# Sequence variants of a minibinder against an Aphidinae MADF domain-containing protein

The target is a MADF domain-containing protein from Aphidinae.

Target sequence: MSTEKVWNQDEILKLIDLVQQSENIWNPAHNLYKNRIRRTDSINEIAKILGVSQQEVDKKWKTVQSQFRREQHKVKTKKSGAGTEDSYTSAWYLYRPLSFLSDRNKPKNTRDTYEAQVITTLFK

Starting binder sequence: SLRDILQEISDKFLEMSAKKAKMQDHIDDLESWLYDLEYYEQYADEEVLQEIKDLKVEIKALKKELKPVIKEKDAVRKKWRKALRDYLNQ

This is the structural model for those sequences.
């Protein structure tokens, strides 16, 4: 708190790249995703590579995630909005680098999806 | 005709299934963000604590809205199964 790090853009992009490589931090499909000890280990390794404290990495990654969530909400809300041509495209320079956070959710196969396929086959 | 009846209820079932899936995907997305955010609860940042509270309220409201959608979808599926049996047994 008395010695706050100031992050430049290249450092933030490096942080994002390192987090992306550590899938256990962000990918629910990774078998170590819910393992908080392994998450802490990964954050510590990133901190060593960047030459900063673990606390600085945690603080910055939280801030970046929160901003991405807000931008994603704006994008999704404008796309879902009916009848307007005012779609929102994020101008935030980190939106594309953080897009792996949007891609981590995959479609689910359910009874409904299989029954929908039956309907499609029956009438086409 | 029995085919026309089956077509109409099939269209309704597809509509309800898509609505349920979209709502469930939205809830799942919010729950993933809540899980990520709860990791940082240990730092007791007032903004984080408020964001967690807001997410929990939003998820609860969406789950409440989803229940009647699931009920209607299941009722439509029951009618669809009947219409399919009638069409195939003619």
């Amino acid at each position: 708190m008395s010695t706050e790090k100031v992050w430049n853009q290249d450092e933030i992009l490096k942080l994002i790249d390192l987090v992306q490589q550590s899938e256990n931090i962000w990918n629910p499909a990774h078998n170590l995703y819910k393992n908080r000890i392994r998450r802490t280990d990964s954050i510590n390794e990133i901190a060593k590579i960047l030459g900063v404290s673990q606390q600085e990495v945690d603080k910055k990654w939280k801030t970046v995630q929160s901003q991405f969530r807000r931008e994603q909400h704006k994008v999704k809300t404008k796309k879902s909005g009916a009848g307007t041509e005012d779609s929102y495209t994020s101008a935030w320079y980190l939106y594309r680098p953080l897009s792996f956070l949007s891609d981590r959710n995959k479609p689910k196969n359910t009874r409904d999806t299989y029954e929908a396929q039956v309907i499609t086959t029956l009438f086409k | 005709s029995l085919r026309d009846i089956l077509q109409e209820i099939s269209d309704k079932f597809l509509e309800m299934s898509a609505k349920k899936a979209k709502m469930q995907d939205h809830i799942d997305d919010l729950e993933s963000w809540l899980y990520d955010l709860e990791y940082y609860e240990q730092y007791a940042d007032e903004e984080v604590l408020q964001e967690i509270k807001d997410l929990k309220v939003e998820i609860k409201a969406l789950k409440k809205e989803l229940k009647p959608v699931i009920k209607e979808k299941d009722a439509v599926r029951k009618k669809w199964r009947k219409a399919l049996r009638d069409y195939l047994n003619q």

All structures described here, and the effect of every mutation, come from computer predictions rather than measurements.

## 1. Q7K/W33Y/Q42E

The starting binder serves as the first parent sequence. In its first helix, Q7 rests against target F123, W33 lies against target Q65 and R69, and Q42 has no stable contact with the target.

Together the three mutations are predicted to be tolerated, with no gain, so the parent sequence stays. Binder K7 still meets F123, and E42 remains unengaged. The new tyrosine keeps both of the tryptophan's partners and adds a hydrogen bond to target S66, which may compensate for its smaller ring.

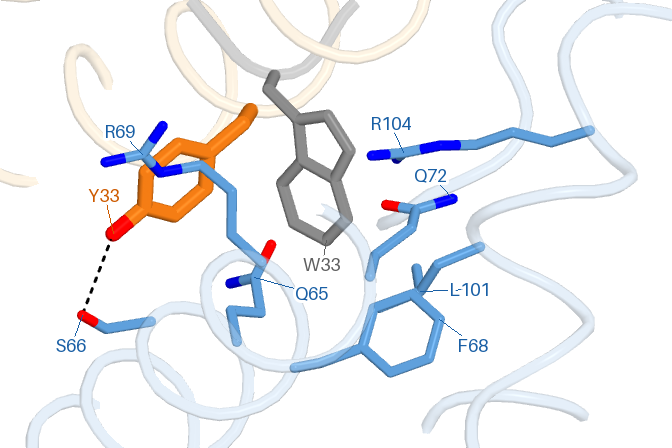
W33Y near target Q65, S66 and R69, with the old side chain in gray, the new one in orange and target residues in blue. These views use one predicted model apiece and draw its polar contacts as dashes; a bond that most other predictions lack is treated as absent in the text.

## 2. K73R

Binder K73, in the second helix, sits against target D112 and forms a salt bridge with it.

The modelled interface is essentially unchanged, and the mutation is not kept. Arginine preserves the salt bridge, although nearby binder R77 loses its packing against target R111 and E115. Either positive side chain appears able to pair with this aspartate.

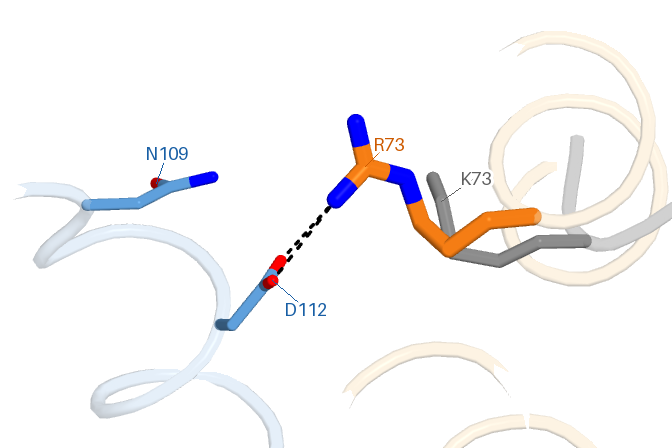
K73R beside target N109 and D112.

## 3. Y35W/D36W/R77Y

In the first helix, binder Y35 contacts target Y33 and K34, while binder D36 hydrogen-bonds to target Y33 and pairs with target R104. In the second, R77 forms salt bridges with target D112 and E115 and lies against the like-charged R111.

This variant is predicted to bind worse and is dropped. It cannot be placed reliably on the target, so its contacts are unknown. Replacing two charge-paired residues with bulky aromatics is a plausible cause, but no single mutation can be blamed.

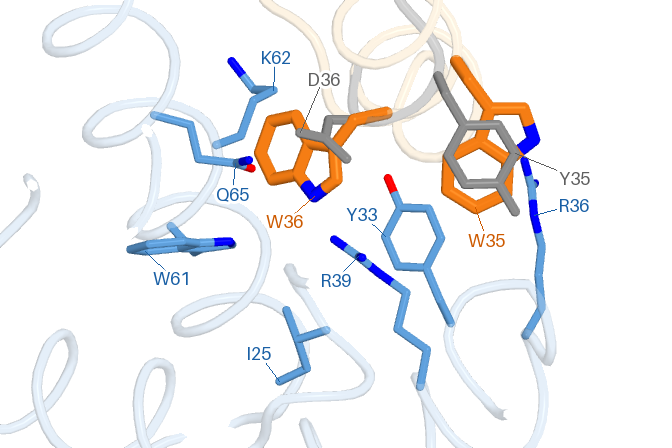
D36W and Y35W, overlaid on the parent's pose, with target Y33, R36, R39 and Q65.

## 4. D29T

Binder D29, in the first helix, makes a salt bridge with target K76.

Threonine is predicted to be harmless but offers no advantage, and D29 stays. The uncharged side chain only grazes target K76 and N105. The lost salt bridge seems to contribute little, as is common when water competes for both charges.

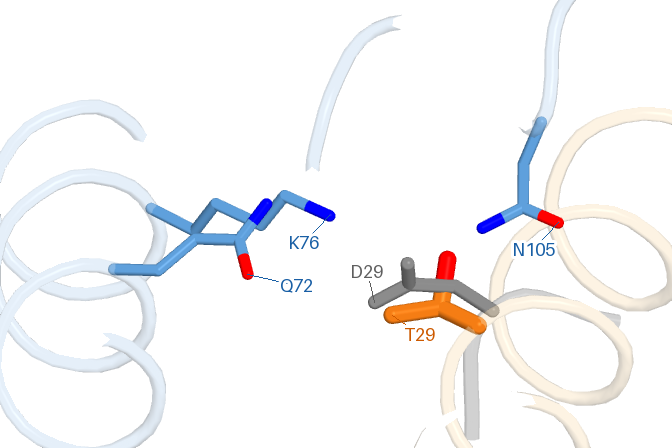
D29T with target Q72, K76 and N105.

## 5. W80K

The large ring of binder W80, in the second helix, covers target E115, V118 and I119.

The variant is predicted to bind about as well as the parent sequence, which is retained. Lysine makes only glancing contact with E115 and I119. New contacts elsewhere, including binder L6 with target I119 and a salt bridge from binder E51 to target K62, may offset the lost packing.

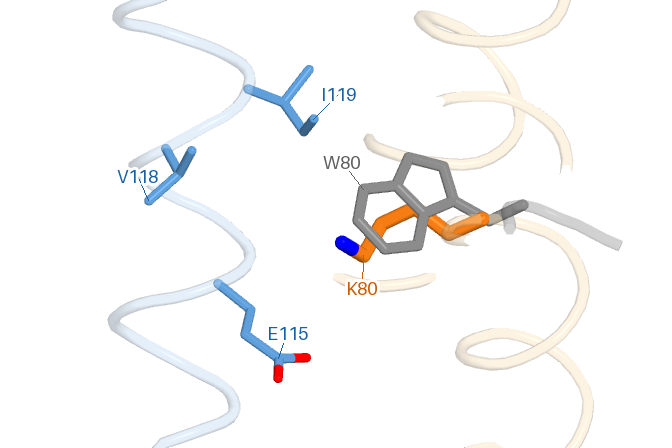
W80K opposite target E115, V118 and I119.

## 6. Y39K

Binder Y39, late in the first helix, lies against target R36, R39 and D58.

The mutation is predicted to be damaging and is discarded. No dependable binding arrangement emerges, so contacts cannot explain the result. One possibility is that lysine removes a flat packing surface while bringing positive charge close to two arginines.

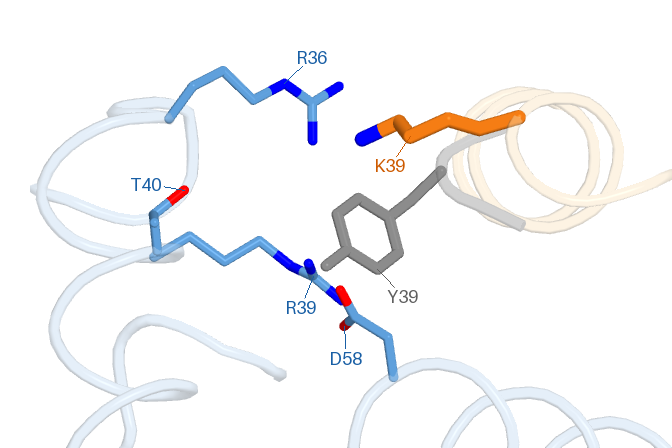
Y39K among target R36, R39, T40 and D58.

## 7. S17I

Binder S17 is a small polar residue in the first helix that touches target D112.

The modelled interface improves, and S17I enters the parent sequence. Isoleucine touches the same aspartate and gains no new partner, so the contacts alone do not explain the benefit. It may fill the space more fully or support the helix better than serine does.

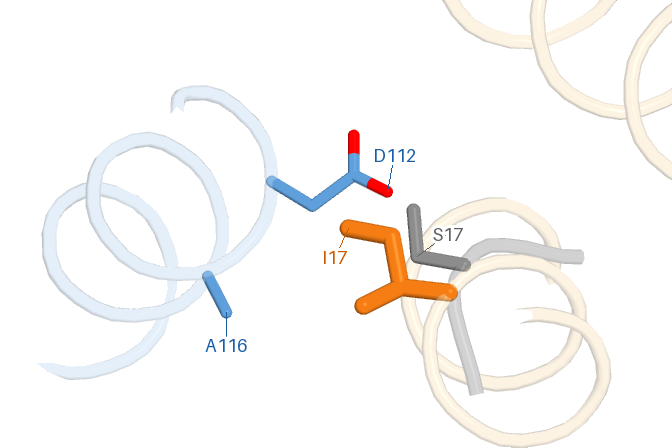
S17I next to target D112 and A116.

## 8. L6I/Q7K/V48E

Binder L6 and Q7 both contact target F123. Far away, near the start of the second helix, V48 leans on target K62.

The combination is predicted to be advantageous, and all three mutations are carried forward. I6 and K7 remain against F123, while E48 forms a salt bridge with K62 and a hydrogen bond to target S66. Elsewhere, binder D36 gains a salt bridge with target R39, and binder Y39 reaches target T40 and I43, though hydrogen bonds to target Q65 and D58 are lost. The new charge pairs are a possible explanation, but the three contributions cannot be separated.

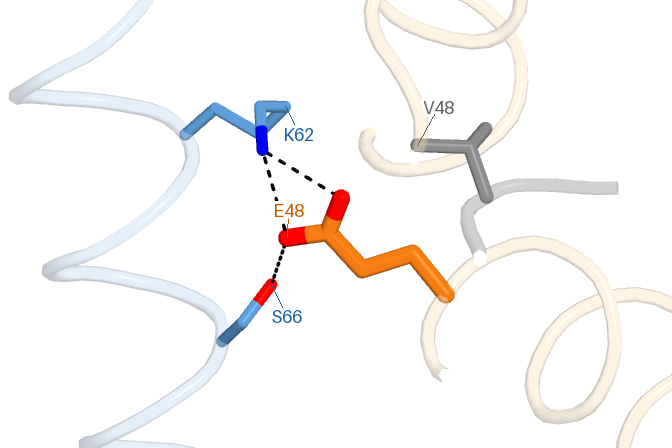
V48E with target K62 and S66.

## 9. I6V

Binder I6, near the start of the first helix, rests on the ring of target F123.

The calculation is indifferent to this shortening, so isoleucine stays. Valine still reaches F123, although binder Y87 loses contact with target L122. A slightly smaller hydrophobic side chain appears sufficient here.

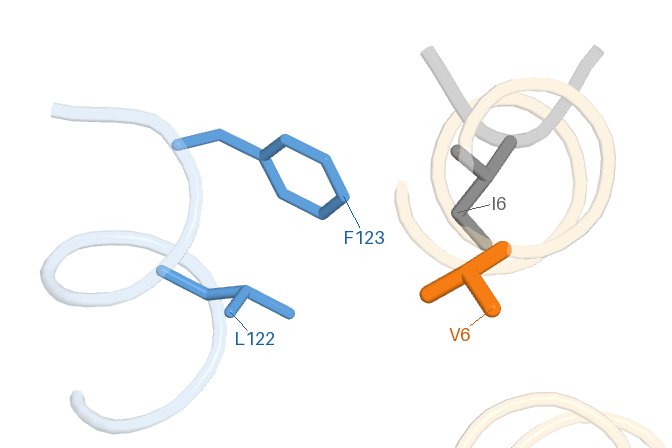
I6V beside target L122 and F123.

## 10. W33Y

In the current parent sequence, binder W33 nestles against target Q65, F68, R69 and L101. This time the tyrosine is introduced alone.

The variant is predicted to bind far worse, and tryptophan is retained. Tyrosine keeps only the R69 contact. Neighboring salt bridges also shift: binder D29 moves from target K76 to K106, and binder D36 from target R104 to R69.

The single ring probably cannot span the patch that tryptophan covers. In variant 1 there may have been less to lose, since W33 then touched only Q65 and R69, and tyrosine kept both. The effect of a mutation can depend on the sequence around it.

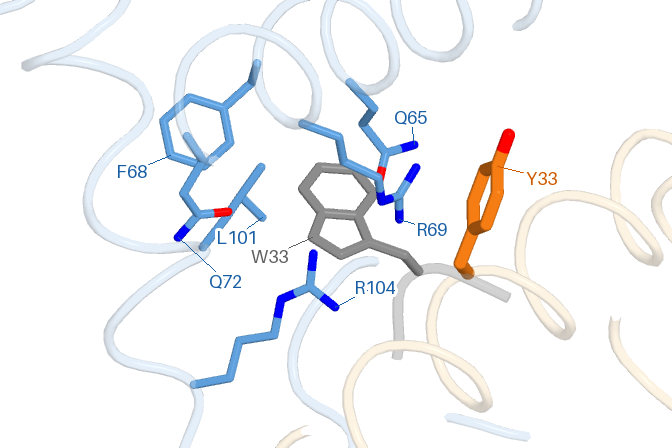
W33Y with target Q65, F68, R69 and L101.

## 11. F13K/L14I/Y35E

All three positions lie in the first helix. Binder F13 contacts target E115 and I119, L14 contacts target A116 and I119, and Y35 lies against target Y33, K34 and R39.

The set is predicted to be tolerated without benefit and is not adopted. K13 and I14 keep the earlier partners, and K13 adds a salt bridge to E115. Binder E35 still touches target Y33 and K34 and now pairs with target R36. Complementary charges may be making up for the two lost aromatic rings.

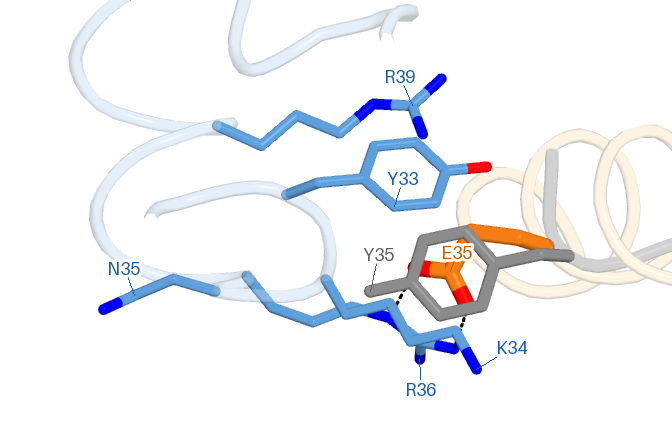
Y35E near target Y33, K34, R36 and R39.

## 12. D25L

Binder D25, midway along the first helix, has no consistent partner on the target.

Leucine is favored by the calculation and joins the parent sequence. It settles against the target loop at N105, K106 and P107. Backbone hydrogen bonds also appear between binder D28 and target N105 and between binder S32 and target Y33.

The added nonpolar surface probably helps seat the loop, outweighing the lost links from binder D29 to target K76 and from binder E48 to target S66. A position with no contacts can thus offer room to extend an interface.

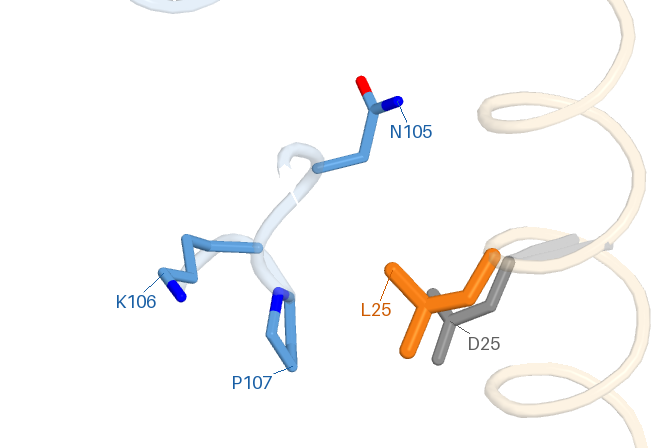
D25L alongside target N105, K106 and P107.

## 13. I6R

Binder I6 makes a nonpolar contact with target F123, and this mutation substitutes a long, charged side chain.

The modelled interface deteriorates, so I6 remains. Arginine hardly reaches F123, binder R3 loses that residue too, and binder Y87 separates from target L122. Leucine, isoleucine and valine all maintain the F123 contact, which suggests that the position suits an aliphatic side chain.

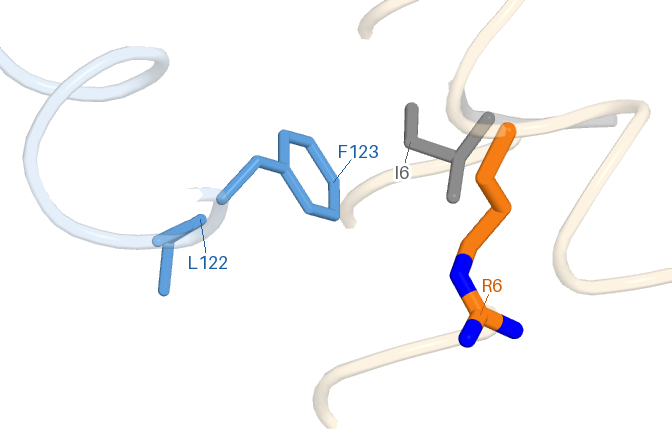
I6R near target L122 and F123.

## 14. S10N/F13Y/E51R

In the first helix, binder S10 touches target I119, and F13 touches target E115 and I119. In the second, E51 forms a salt bridge with target R70.

These mutations are predicted to be harmful together, and none is kept. N10 adds a hydrogen bond to the backbone of target A116, and Y13 hydrogen-bonds to target D112 and E115. However, binder Y13 and L14 both lack contact with I119, and R51 finds no lasting partner.

The new hydrogen bonds apparently fail to repay the lost packing and salt bridge, though the share of each mutation is unknown.

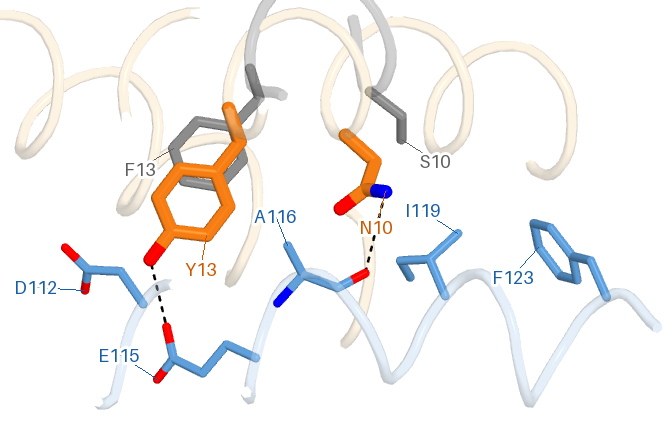
F13Y and S10N with target D112, E115, A116 and I119.

## 15. E48T

Binder E48 lies along target K62 and pairs with its charge.

Predicted binding stays about the same, and the parent sequence keeps glutamate. Threonine still touches K62 and hydrogen-bonds to it. Binder E51 takes over the salt bridge and binder L37 also contacts this lysine, so neighboring residues seem able to compensate.

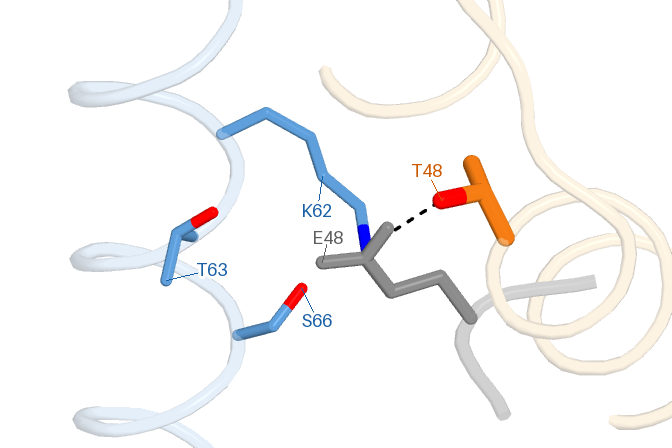
E48T beside target K62, T63 and S66.

## 16. W33Y

With D25L now in the parent sequence, binder W33 still contacts target Q65, F68, R69 and L101.

Tyrosine is disfavored by the calculation and is not adopted. As in variant 10, it touches only R69. Hydrogen bonds from binder S32 and D36 to target Y33 disappear, along with the salt bridge from binder E51 to target R70. This supports the inference that tryptophan, once seated on the wider patch, helps hold the surrounding interface in place.

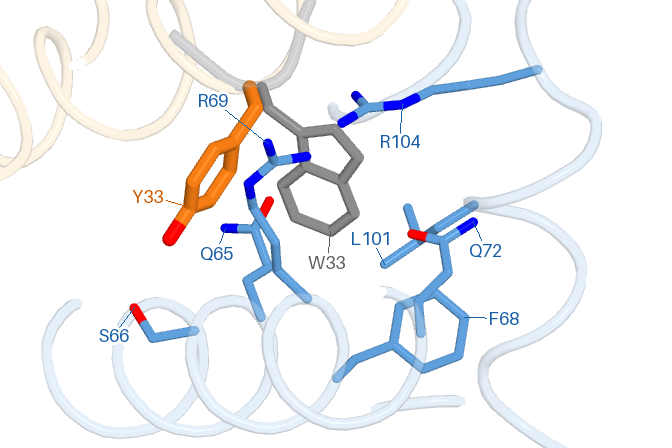
W33Y among target Q65, F68, R69, L101 and R104.

## The resulting design and what the target favors

The best design overall is variant 12, which carries L6I/Q7K/S17I/D25L/V48E. It is predicted to bind far better than the starting sequence, and its interface is modelled with confidence.

Final binder sequence: SLRDIIKEISDKFLEMIAKKAKMQLHIDDLESWLYDLEYYEQYADEEELQEIKDLKVEIKALKKELKPVIKEKDAVRKKWRKALRDYLNQ

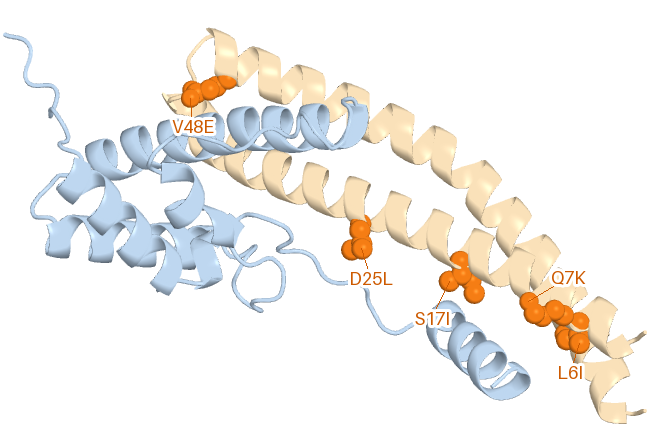
The whole final complex, with the target in pale blue, the binder in pale orange and side chains that differ from the start as orange spheres.

Along the middle and end of the binder's first helix, the predictions favor leucine at 25 against the target's N105–P107 loop and tryptophan at 33 across target Q65, F68, R69 and L101. They prefer tyrosine to lysine at 39, beside target R36 and R39. Binder D36 pairs with target R39 and R104, although its importance is never tested alone.

Against the target helix running from D112 to F123, the predictions favor an aliphatic residue at binder position 6 and isoleucine over serine at 17. Binder S10, F13 and L14 cover target I119, while K73 and R77 supply positive charge to the acidic patch at target D112 and E115. Elsewhere, binder position 48 meets target K62 about equally well with glutamate or threonine, and binder E51 pairs with target R70. D29T, K73R and W80K are each predicted to be tolerated in the starting sequence.

The predictions argue against arginine at binder position 6, lysine at 39, and tyrosine at 33 once tryptophan spans its full patch. They also disfavor Y35W/D36W/R77Y and S10N/F13Y/E51R as combinations, both of which remove charges that complement the target.